# Shaping a Minibinder Against a DUF1269 Domain-Containing Protein

A lone tyrosine marks the binding site on this DUF1269 domain-containing protein. It sits on a strand, among valines, leucines and acidic residues, with loops and short helical stretches completing the surface. The starting binder was a 77-residue helical miniprotein whose second and third helices faced this site. All structures and changes in binding described here were computed, not measured.

Target sequence: MTAPVFAGPVDYAVFTFPLGASLHSGLLAVRERVSAGMIDVLDIDAVRRGDDDRGERMPLPEVLDVDHPDIQQLVAAQSFLLDDEDLTDIATELGASRYALVIVYEDRSLAPAAEAFALAGGLELFSGAMDIADLQTVVEKEDIS

Starting binder sequence: SIEELFKEFKEKIKEEIKKFKEEGLTPEEMRAAVYEIIKEYIKRYSAINGVKLIKKAELFHELYSIYEELLQEYYNQ

Co-folded model of the target and the binder:
């Protein structure tokens, strides 16, 4: 028997906060999803608008309690996938005195099901992600006849 | 070109799978190692071509899917 194969969709979320916001409870919730095997965090970054209106990466210790053991595992996932254009695209959406937290992740919530299906002789044919806004557009278009 | 990226990645991953098995890596260790390889390929490609974040996420998934296909082929030999 071959090892089960599963490639989950990769997505990202961008959250905005005022300076000084406590991110602890939300980051613990992310960590719990990682511990449950439901996601893998591929990157984490904090972004602010610089003086020239370009995006600037913020050092994570400025916005996170990097000494907390559960937060340290998330900090270790930092991989710098966002380039200067990505940072600036985000920065243009920020209000004054706000910053963004970006989390890039693989959705592995179906990995246990993929394993069980493989034991039953199943194989993954394909997978992907759909933007819910695009789905609503398709439904509305079909309703207009 | 994106085709050259996929070809180069496939050749790299075929060699890495052999190393993973020789070293006795667990599935989790192999996944972590492949994540790092994919990140390096995406960063290099994006530095030349200017790939946006949403496209980076899509490319990551495509490259990881290639790894899973090649791993399955390795086990079926």

Each variant was built on the baseline, the best design up to that point, and compared with it. Substituted residues always belong to the binder, and the partners they contact belong to the target.

## 1. Positions 53, 72 and 75

For the variant with Leu53 to Thr, Gln72 to Leu and Tyr75 to Asp, binding was expected to be far weaker than the baseline's. Leu53, on helix 3, had packed against the target's Tyr12 and Leu82, while Gln72 and Tyr75 had rested on its N-terminal segment. No reliable complex emerged, so lost nonpolar packing was only a possible explanation.

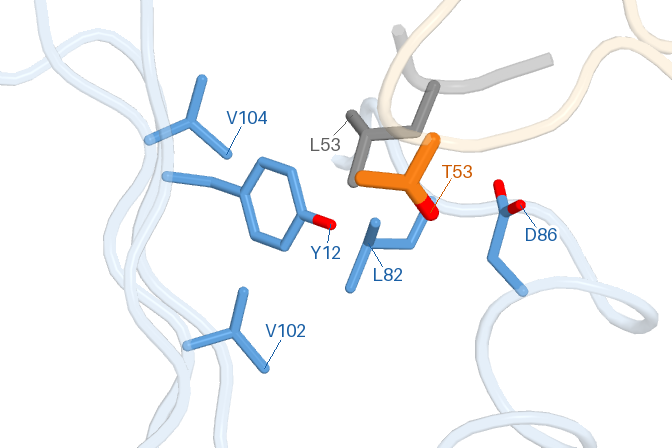
Leu53 to Thr beside Tyr12, Leu82 and Asp86, with the old side chain gray, the new one orange and the target's residues blue. The close-ups each come from a single predicted structure, whose polar contacts are dashed; the description keeps to bonds found in a majority of the models.

## 2. Positions 54, 56 and 61

The predicted verdict on Ile54 to Tyr, Lys56 to Asp and His61 to Thr was much poorer binding. The binder could not be placed with confidence. Lys56 had formed salt bridges with the target's Asp83 and Asp86, which an aspartate would probably repel. Ile54 had touched Tyr12, and His61 had lain along Ala7 to Val10, so other losses were also possible.

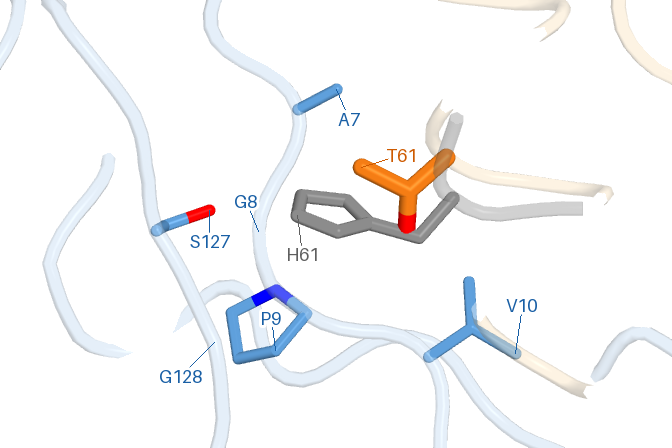
His61 to Thr near the target's Ala7 to Val10 and Ser127.

## 3. Positions 31, 60 and 68

Introducing Arg31 to Lys, Phe60 to Tyr and Glu68 to Val lowered predicted binding sharply. Lys31 kept the salt bridge to the target's Asp40 but no longer packed on Arg108. Tyr60 still met Val10 and Leu42, perhaps bringing its hydroxyl into unsuitably nonpolar surroundings, and Val68 traded Phe6 for Ala7. The binder's unchanged Lys39 also lost its hold on Leu42 and its hydrogen bond to Ser79.

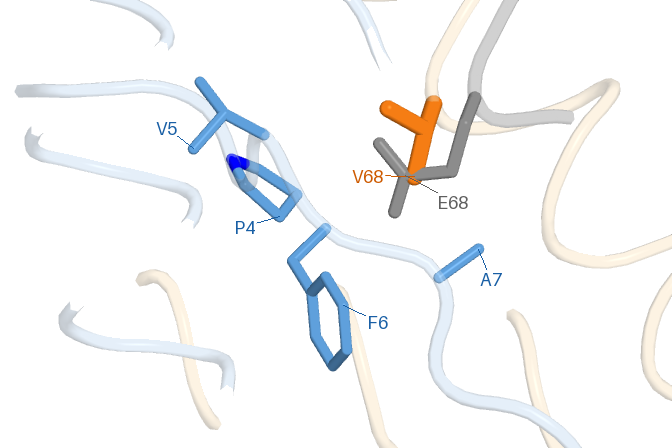
Glu68 to Val beside the target's Val5, Phe6 and Ala7.

## 4. Positions 57, 65 and 68

When Ala57 to Ile, Ser65 to Met and Glu68 to Val were introduced, modelled binding weakened. Ile57 reached beyond the target's Val10 to Asp11, Tyr12 and Val104, Met65 packed on Ala7 and Glu124, and Val68 again exchanged Phe6 for Ala7. However, the binder's Ser46, Ile54 and His61 each lost a contact, suggesting that the added bulk displaced the binder.

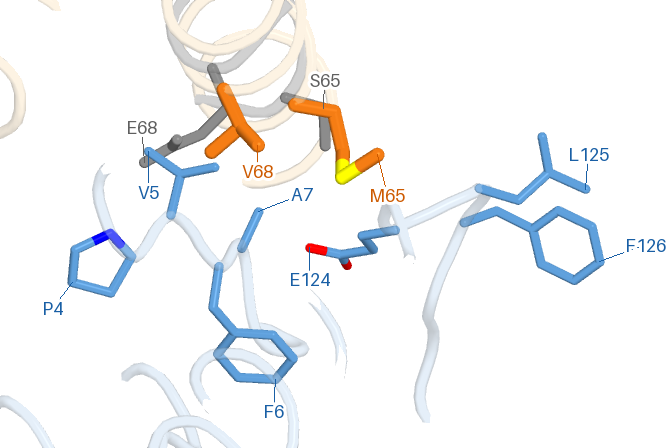
Glu68 to Val and Ser65 to Met near the target's Val5 to Ala7 and Glu124.

## 5. Positions 61 and 72

With His61 to Tyr and Gln72 to Asn, the expected binding fell below the baseline's. Tyr61 hydrogen-bonded to the target's Glu124 and Ser127 but kept only Gly8 from histidine's stretch of loop contacts. Asn72 touched Pro4 instead of Val5. On helix 2, Arg31 found new partners and Tyr35 let go of Asp40, implying a shift that neither substitution could be singled out for.

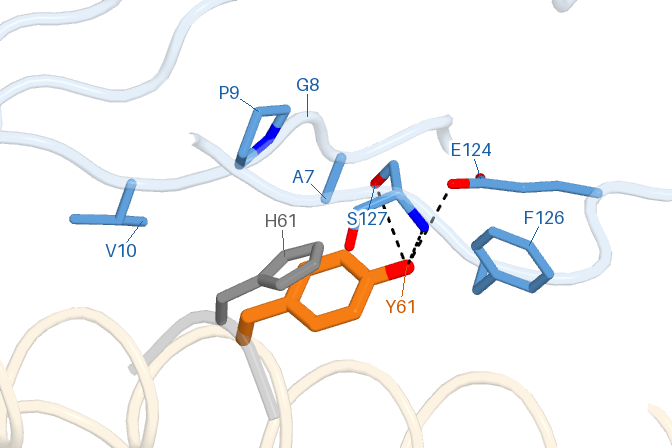
His61 to Tyr among the target's Gly8, Glu124 and Ser127.

## 6. Positions 31 and 52

For Arg31 to Ile with Lys52 to Glu, the computed verdict was a severe loss of binding. The model gave no dependable arrangement. Arg31 on helix 2 had paired with the target's Asp40, and Lys52, in the loop before helix 3, with Asp89. Removing one positive charge and reversing another probably suited this acidic surface poorly.

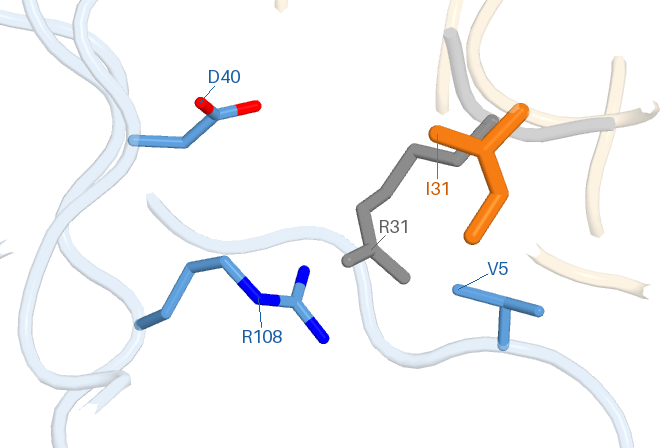
Arg31 to Ile near the target's Asp40 and Arg108.

## 7. Positions 53 and 68

Leu53 to Tyr and Glu68 to Gln together reduced predicted binding greatly, leaving no trustworthy complex to inspect. Tyrosine may have been too large for leucine's place against the target's Tyr12 and Leu82. Glutamine removed a charge beside Val5 and Phe6, and its share of the result was unknown.

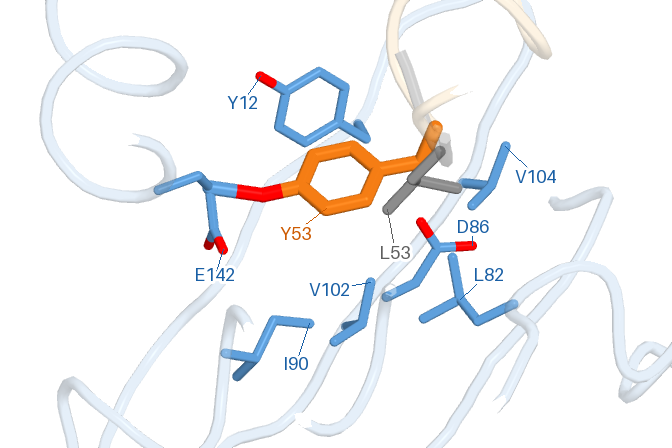
Leu53 to Tyr beside the target's Tyr12, Leu82 and Asp86.

## 8. Positions 54, 61 and 64

Once Ile54 to Glu, His61 to Tyr and Tyr64 to Met were introduced, predicted binding improved. Tyr61 gave up histidine's backbone hydrogen bonds but this time packed along the target's Ala7 to Val10, keeping a hydrogen bond to Ser127. Glu54 and Met64 only grazed the target, where their predecessors had packed on Tyr12 and Ala7.

The contacts did not readily explain the gain. Since Tyr61 had also appeared in variant 5, its value apparently depended on its companions. All three substitutions entered the baseline.

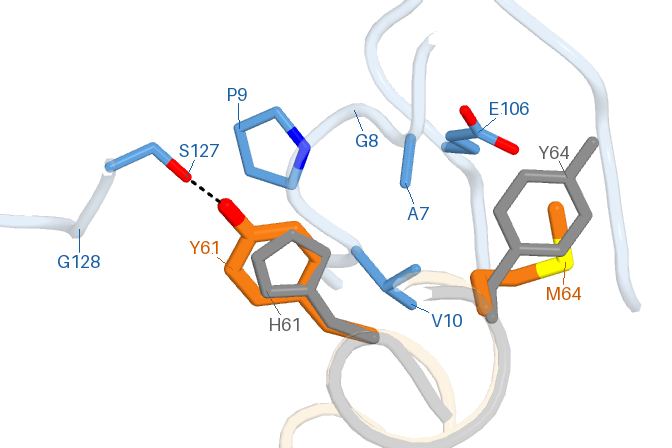
His61 to Tyr and Tyr64 to Met near the target's Ala7 to Val10 and Ser127.

## 9. Positions 35, 54 and 65

The variant carrying Tyr35 to Trp, Glu54 to Lys and Ser65 to Gly was expected to bind much more weakly than the baseline. Tyr35 had hydrogen-bonded to the target's Asp40 and Glu106. Tryptophan, lacking the hydroxyl, packed on Leu42 and Glu106 but made neither bond, a plausible cost. Positions 54 and 65 remained peripheral, although glycine may have destabilized helix 3.

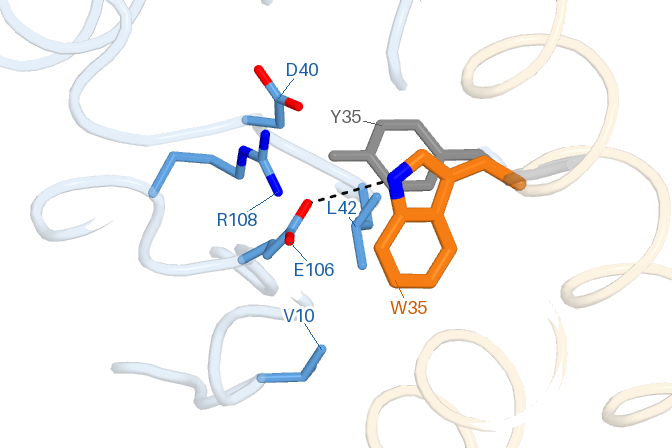
Tyr35 to Trp among the target's Asp40, Leu42 and Glu106.

## 10. Positions 54 and 56

The verdict on Glu54 to Leu and Lys56 to Tyr was far worse predicted binding, with no convincing placement of the binder. Glu54 had scarcely met the target, whereas Lys56 had bridged Asp83 and Asp86 and bonded to the backbone of Leu81. As in variant 2, losing that amine seemed the likelier cause.

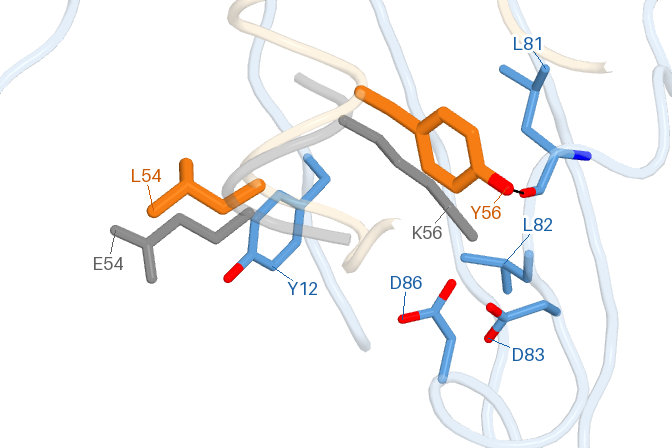
Lys56 to Tyr and Glu54 to Leu near the target's Tyr12, Leu81, Asp83 and Asp86.

## 11. Positions 57 and 75

Introducing Ala57 to Ser and Tyr75 to Phe lowered computed binding. Ser57 packed on the target's Val10 just as alanine had, and position 75 only brushed the N-terminus before and after. The contacts offered little explanation, though a polar hydroxyl may have been unwelcome against valine.

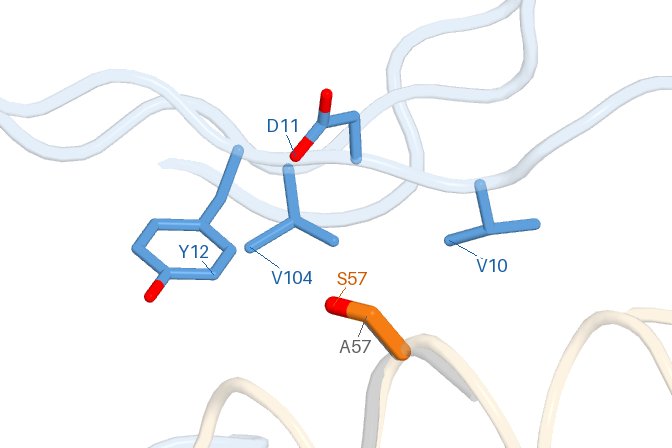
Ala57 to Ser beside the target's Val10, Asp11 and Tyr12.

## 12. Positions 43 and 53

When Lys43 to Arg and Leu53 to Gly were made, predicted binding dropped steeply. Gly53 kept the backbone hydrogen bond to the target's Asp86 but had no side chain to pack on Tyr12 and Leu82. Arg43 likewise kept its bond to Ser79 while losing Leu81, and the binder's Ser46 released Asp83. The loss of nonpolar packing probably mattered.

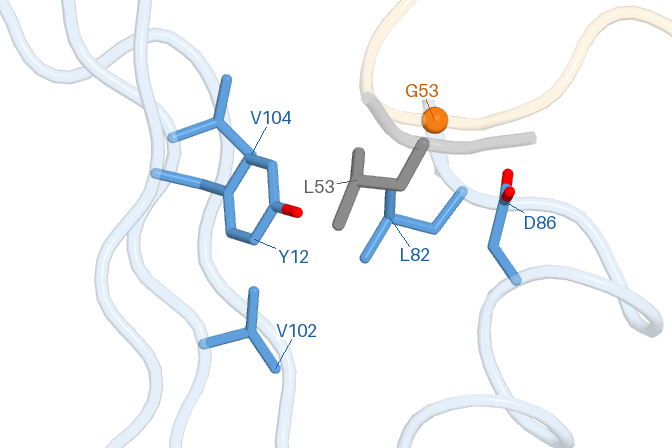
Leu53 to Gly near the target's Tyr12, Leu82 and Asp86.

## 13. Positions 53 and 68

For Leu53 to Thr with Glu68 to Asp, binding was expected to be weaker than the baseline's. Thr53 still touched the target's Tyr12 and Leu82 and added a hydrogen bond to Asp86. Asp68 retained its contacts with Val5 to Ala7 and no longer lay close to Glu124. Nothing obvious was lost, but the smaller, more polar threonine may have filled leucine's space less well.

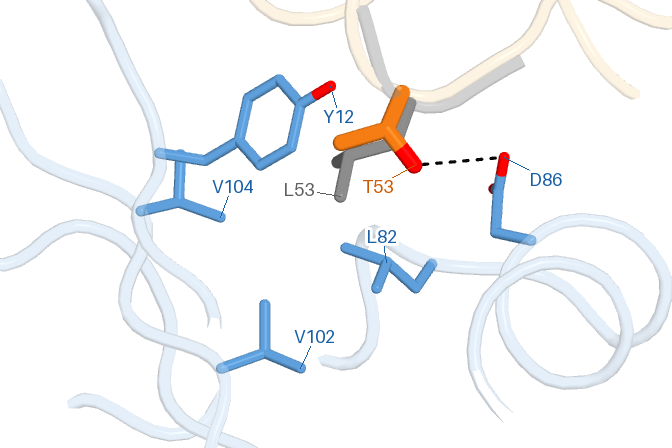
Leu53 to Thr against the target's Tyr12, Leu82 and Asp86.

## 14. Positions 31, 53 and 68

The modelled verdict on Arg31 to Lys, Leu53 to Asn and Glu68 to Gln was greatly worsened binding. No credible complex was obtained. In this baseline, Arg31 had engaged the target's Phe6 backbone, Glu106 and Arg108, and Glu68 had lain along Val5 to Ala7. Shortening the arginine and placing an amide against Tyr12 and Leu82 could both have contributed.

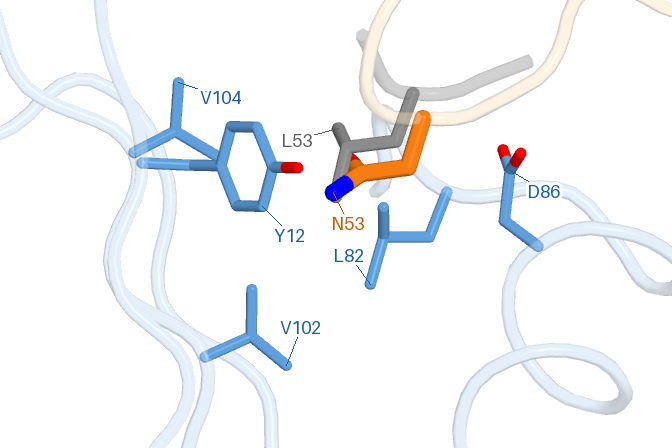
Leu53 to Asn beside the target's Tyr12 and Leu82.

## 15. Positions 44, 45 and 68

Introducing Arg44 to Gly, Tyr45 to Phe and Glu68 to Val left predicted binding essentially intact. Positions 44 and 45, on helix 2, had no lasting target contact in either form. Val68 packed on the target's Val5, Phe6 and Ala7, giving up a backbone hydrogen bond but removing a negative charge near Glu124. These effects may have cancelled, and the baseline was retained.

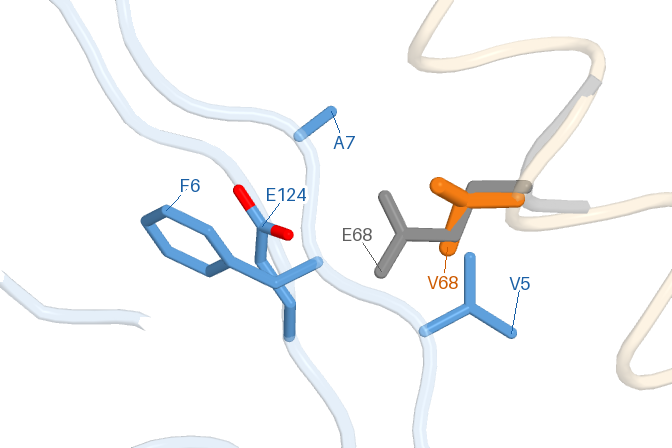
Glu68 to Val near the target's Val5 to Ala7 and Glu124.

## 16. Positions 31 and 52

With Arg31 to Lys and Lys52 to Phe in place, modelled binding declined. Lys31 lost arginine's contacts with the target's Phe6 and Glu106, yet remained near the like-charged Arg108. Phe52 packed on Glu85 instead of forming a salt bridge with Asp89. Either lost ion pair could have accounted for the decline.

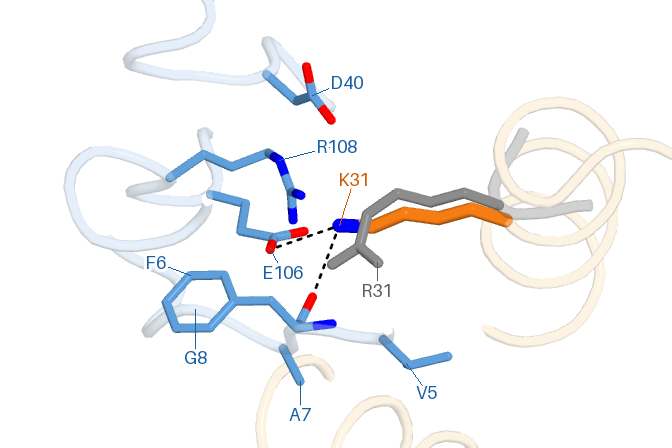
Arg31 to Lys among the target's Phe6, Asp40, Glu106 and Arg108.

## 17. Positions 57 and 68

For the variant with Ala57 to Val and Glu68 to Val, binding was expected to be stronger than the baseline's. Val57 extended alanine's contact with the target's Val10 to Asp11 and Tyr12. Val68 packed on Val5 to Ala7, and the binder's Gln72 regained Val5.

Val68 had brought no net gain in variant 15, which pointed toward Val57 or the pairing, without proving either. Valine may have filled the space at 57 without the crowding suspected for isoleucine. Both substitutions were carried forward.

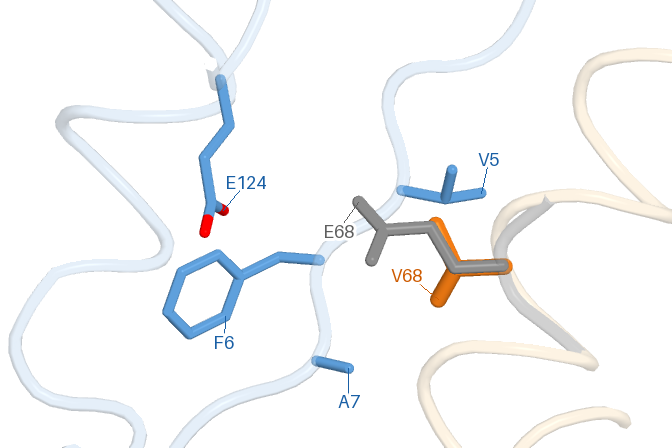
Glu68 to Val alongside the target's Val5, Phe6 and Ala7.

## 18. Positions 27 and 65

The verdict on Pro27 to Asn and Ser65 to Lys was steady predicted binding. Asn27, on helix 2, came into faint contact with the target's Pro4 and Val5, and Lys65 skimmed Ala7 as serine had. Although the binder's Tyr61 lost its packing on Ala7, these marginal positions seemed tolerant. Neither substitution was kept.

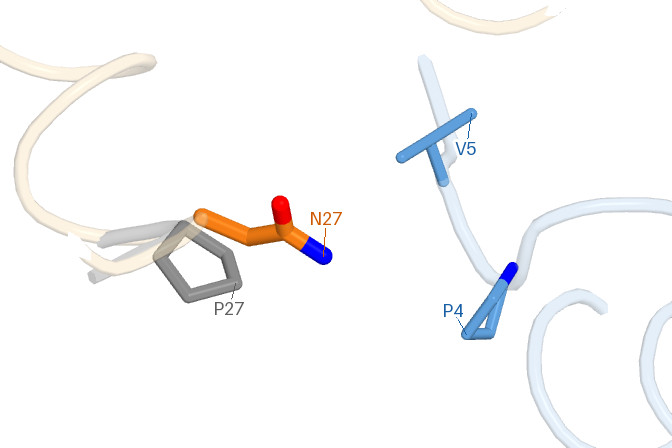
Pro27 to Asn near the target's Pro4 and Val5.

## 19. Positions 46 and 75

Introducing Ser46 to Gly and Tyr75 to Glu lowered predicted binding. Gly46 could not supply serine's hydrogen bond to the target's Asp83, and Glu75 hardly reached Thr2, on which tyrosine had packed. The binder's Tyr61 also slipped off Pro9 while gaining a bond to the Ser127 backbone. Either substitution may have loosened the fit.

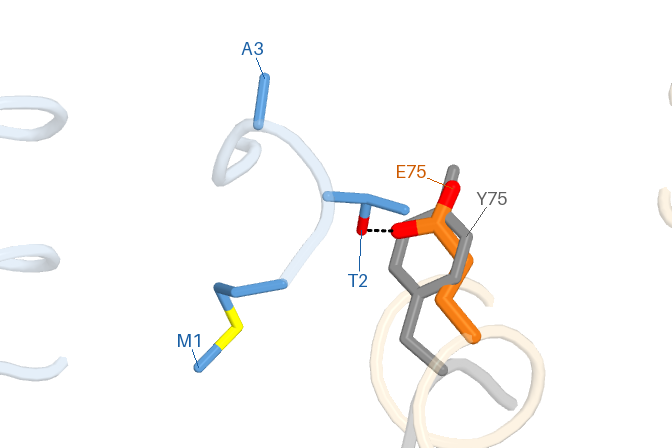
Tyr75 to Glu near the target's Met1, Thr2 and Ala3.

## What the predictions favor

Variant 17 was the best design, with a confidently modelled interface and far better predicted binding than the starting binder. It carried Ile54 to Glu, Ala57 to Val, His61 to Tyr, Tyr64 to Met and Glu68 to Val.

Final binder sequence: SIEELFKEFKEKIKEEIKKFKEEGLTPEEMRAAVYEIIKEYIKRYSAINGVKLEKKVELFYELMSIYVELLQEYYNQ

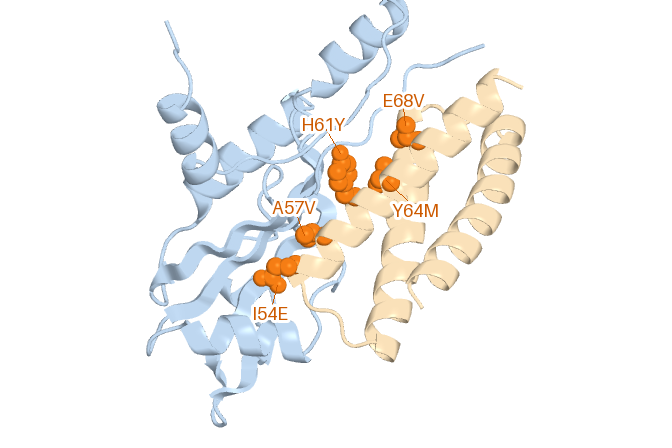
The whole final complex, with the target pale blue, the binder pale orange and the side chains that differ from the start as orange spheres.

Because substitutions always came in groups, the preferences at individual positions remained inferences. The predictions favored a closely fitted nonpolar face on helix 3: leucine at 53 against the target's Tyr12 and Leu82, valine at 57 against Val10 and Tyr12, and phenylalanine at 60 against Val10 and Leu42. With suitable companions, Tyr61 and Val68 covered the target's N-terminal loop, and Tyr75 reached its tip.

Around this face, the predictions favored positive charges and hydrogen-bond donors for the target's acids: Lys56 for Asp83 and Asp86, Lys52 for Asp89, Arg31 and Tyr35 for Asp40 and Glu106, and Ser46 for Asp83. Lys39 and Lys43 held the region around Ser79 and Leu81, while positions 27, 44, 45 and 65 appeared more forgiving. The changes to avoid, by these predictions, were removing or reversing the positive charges at 31, 52 and 56, replacing Arg31 even with lysine, losing the hydroxyl at 35, and making position 53 or 57 polar or oversized.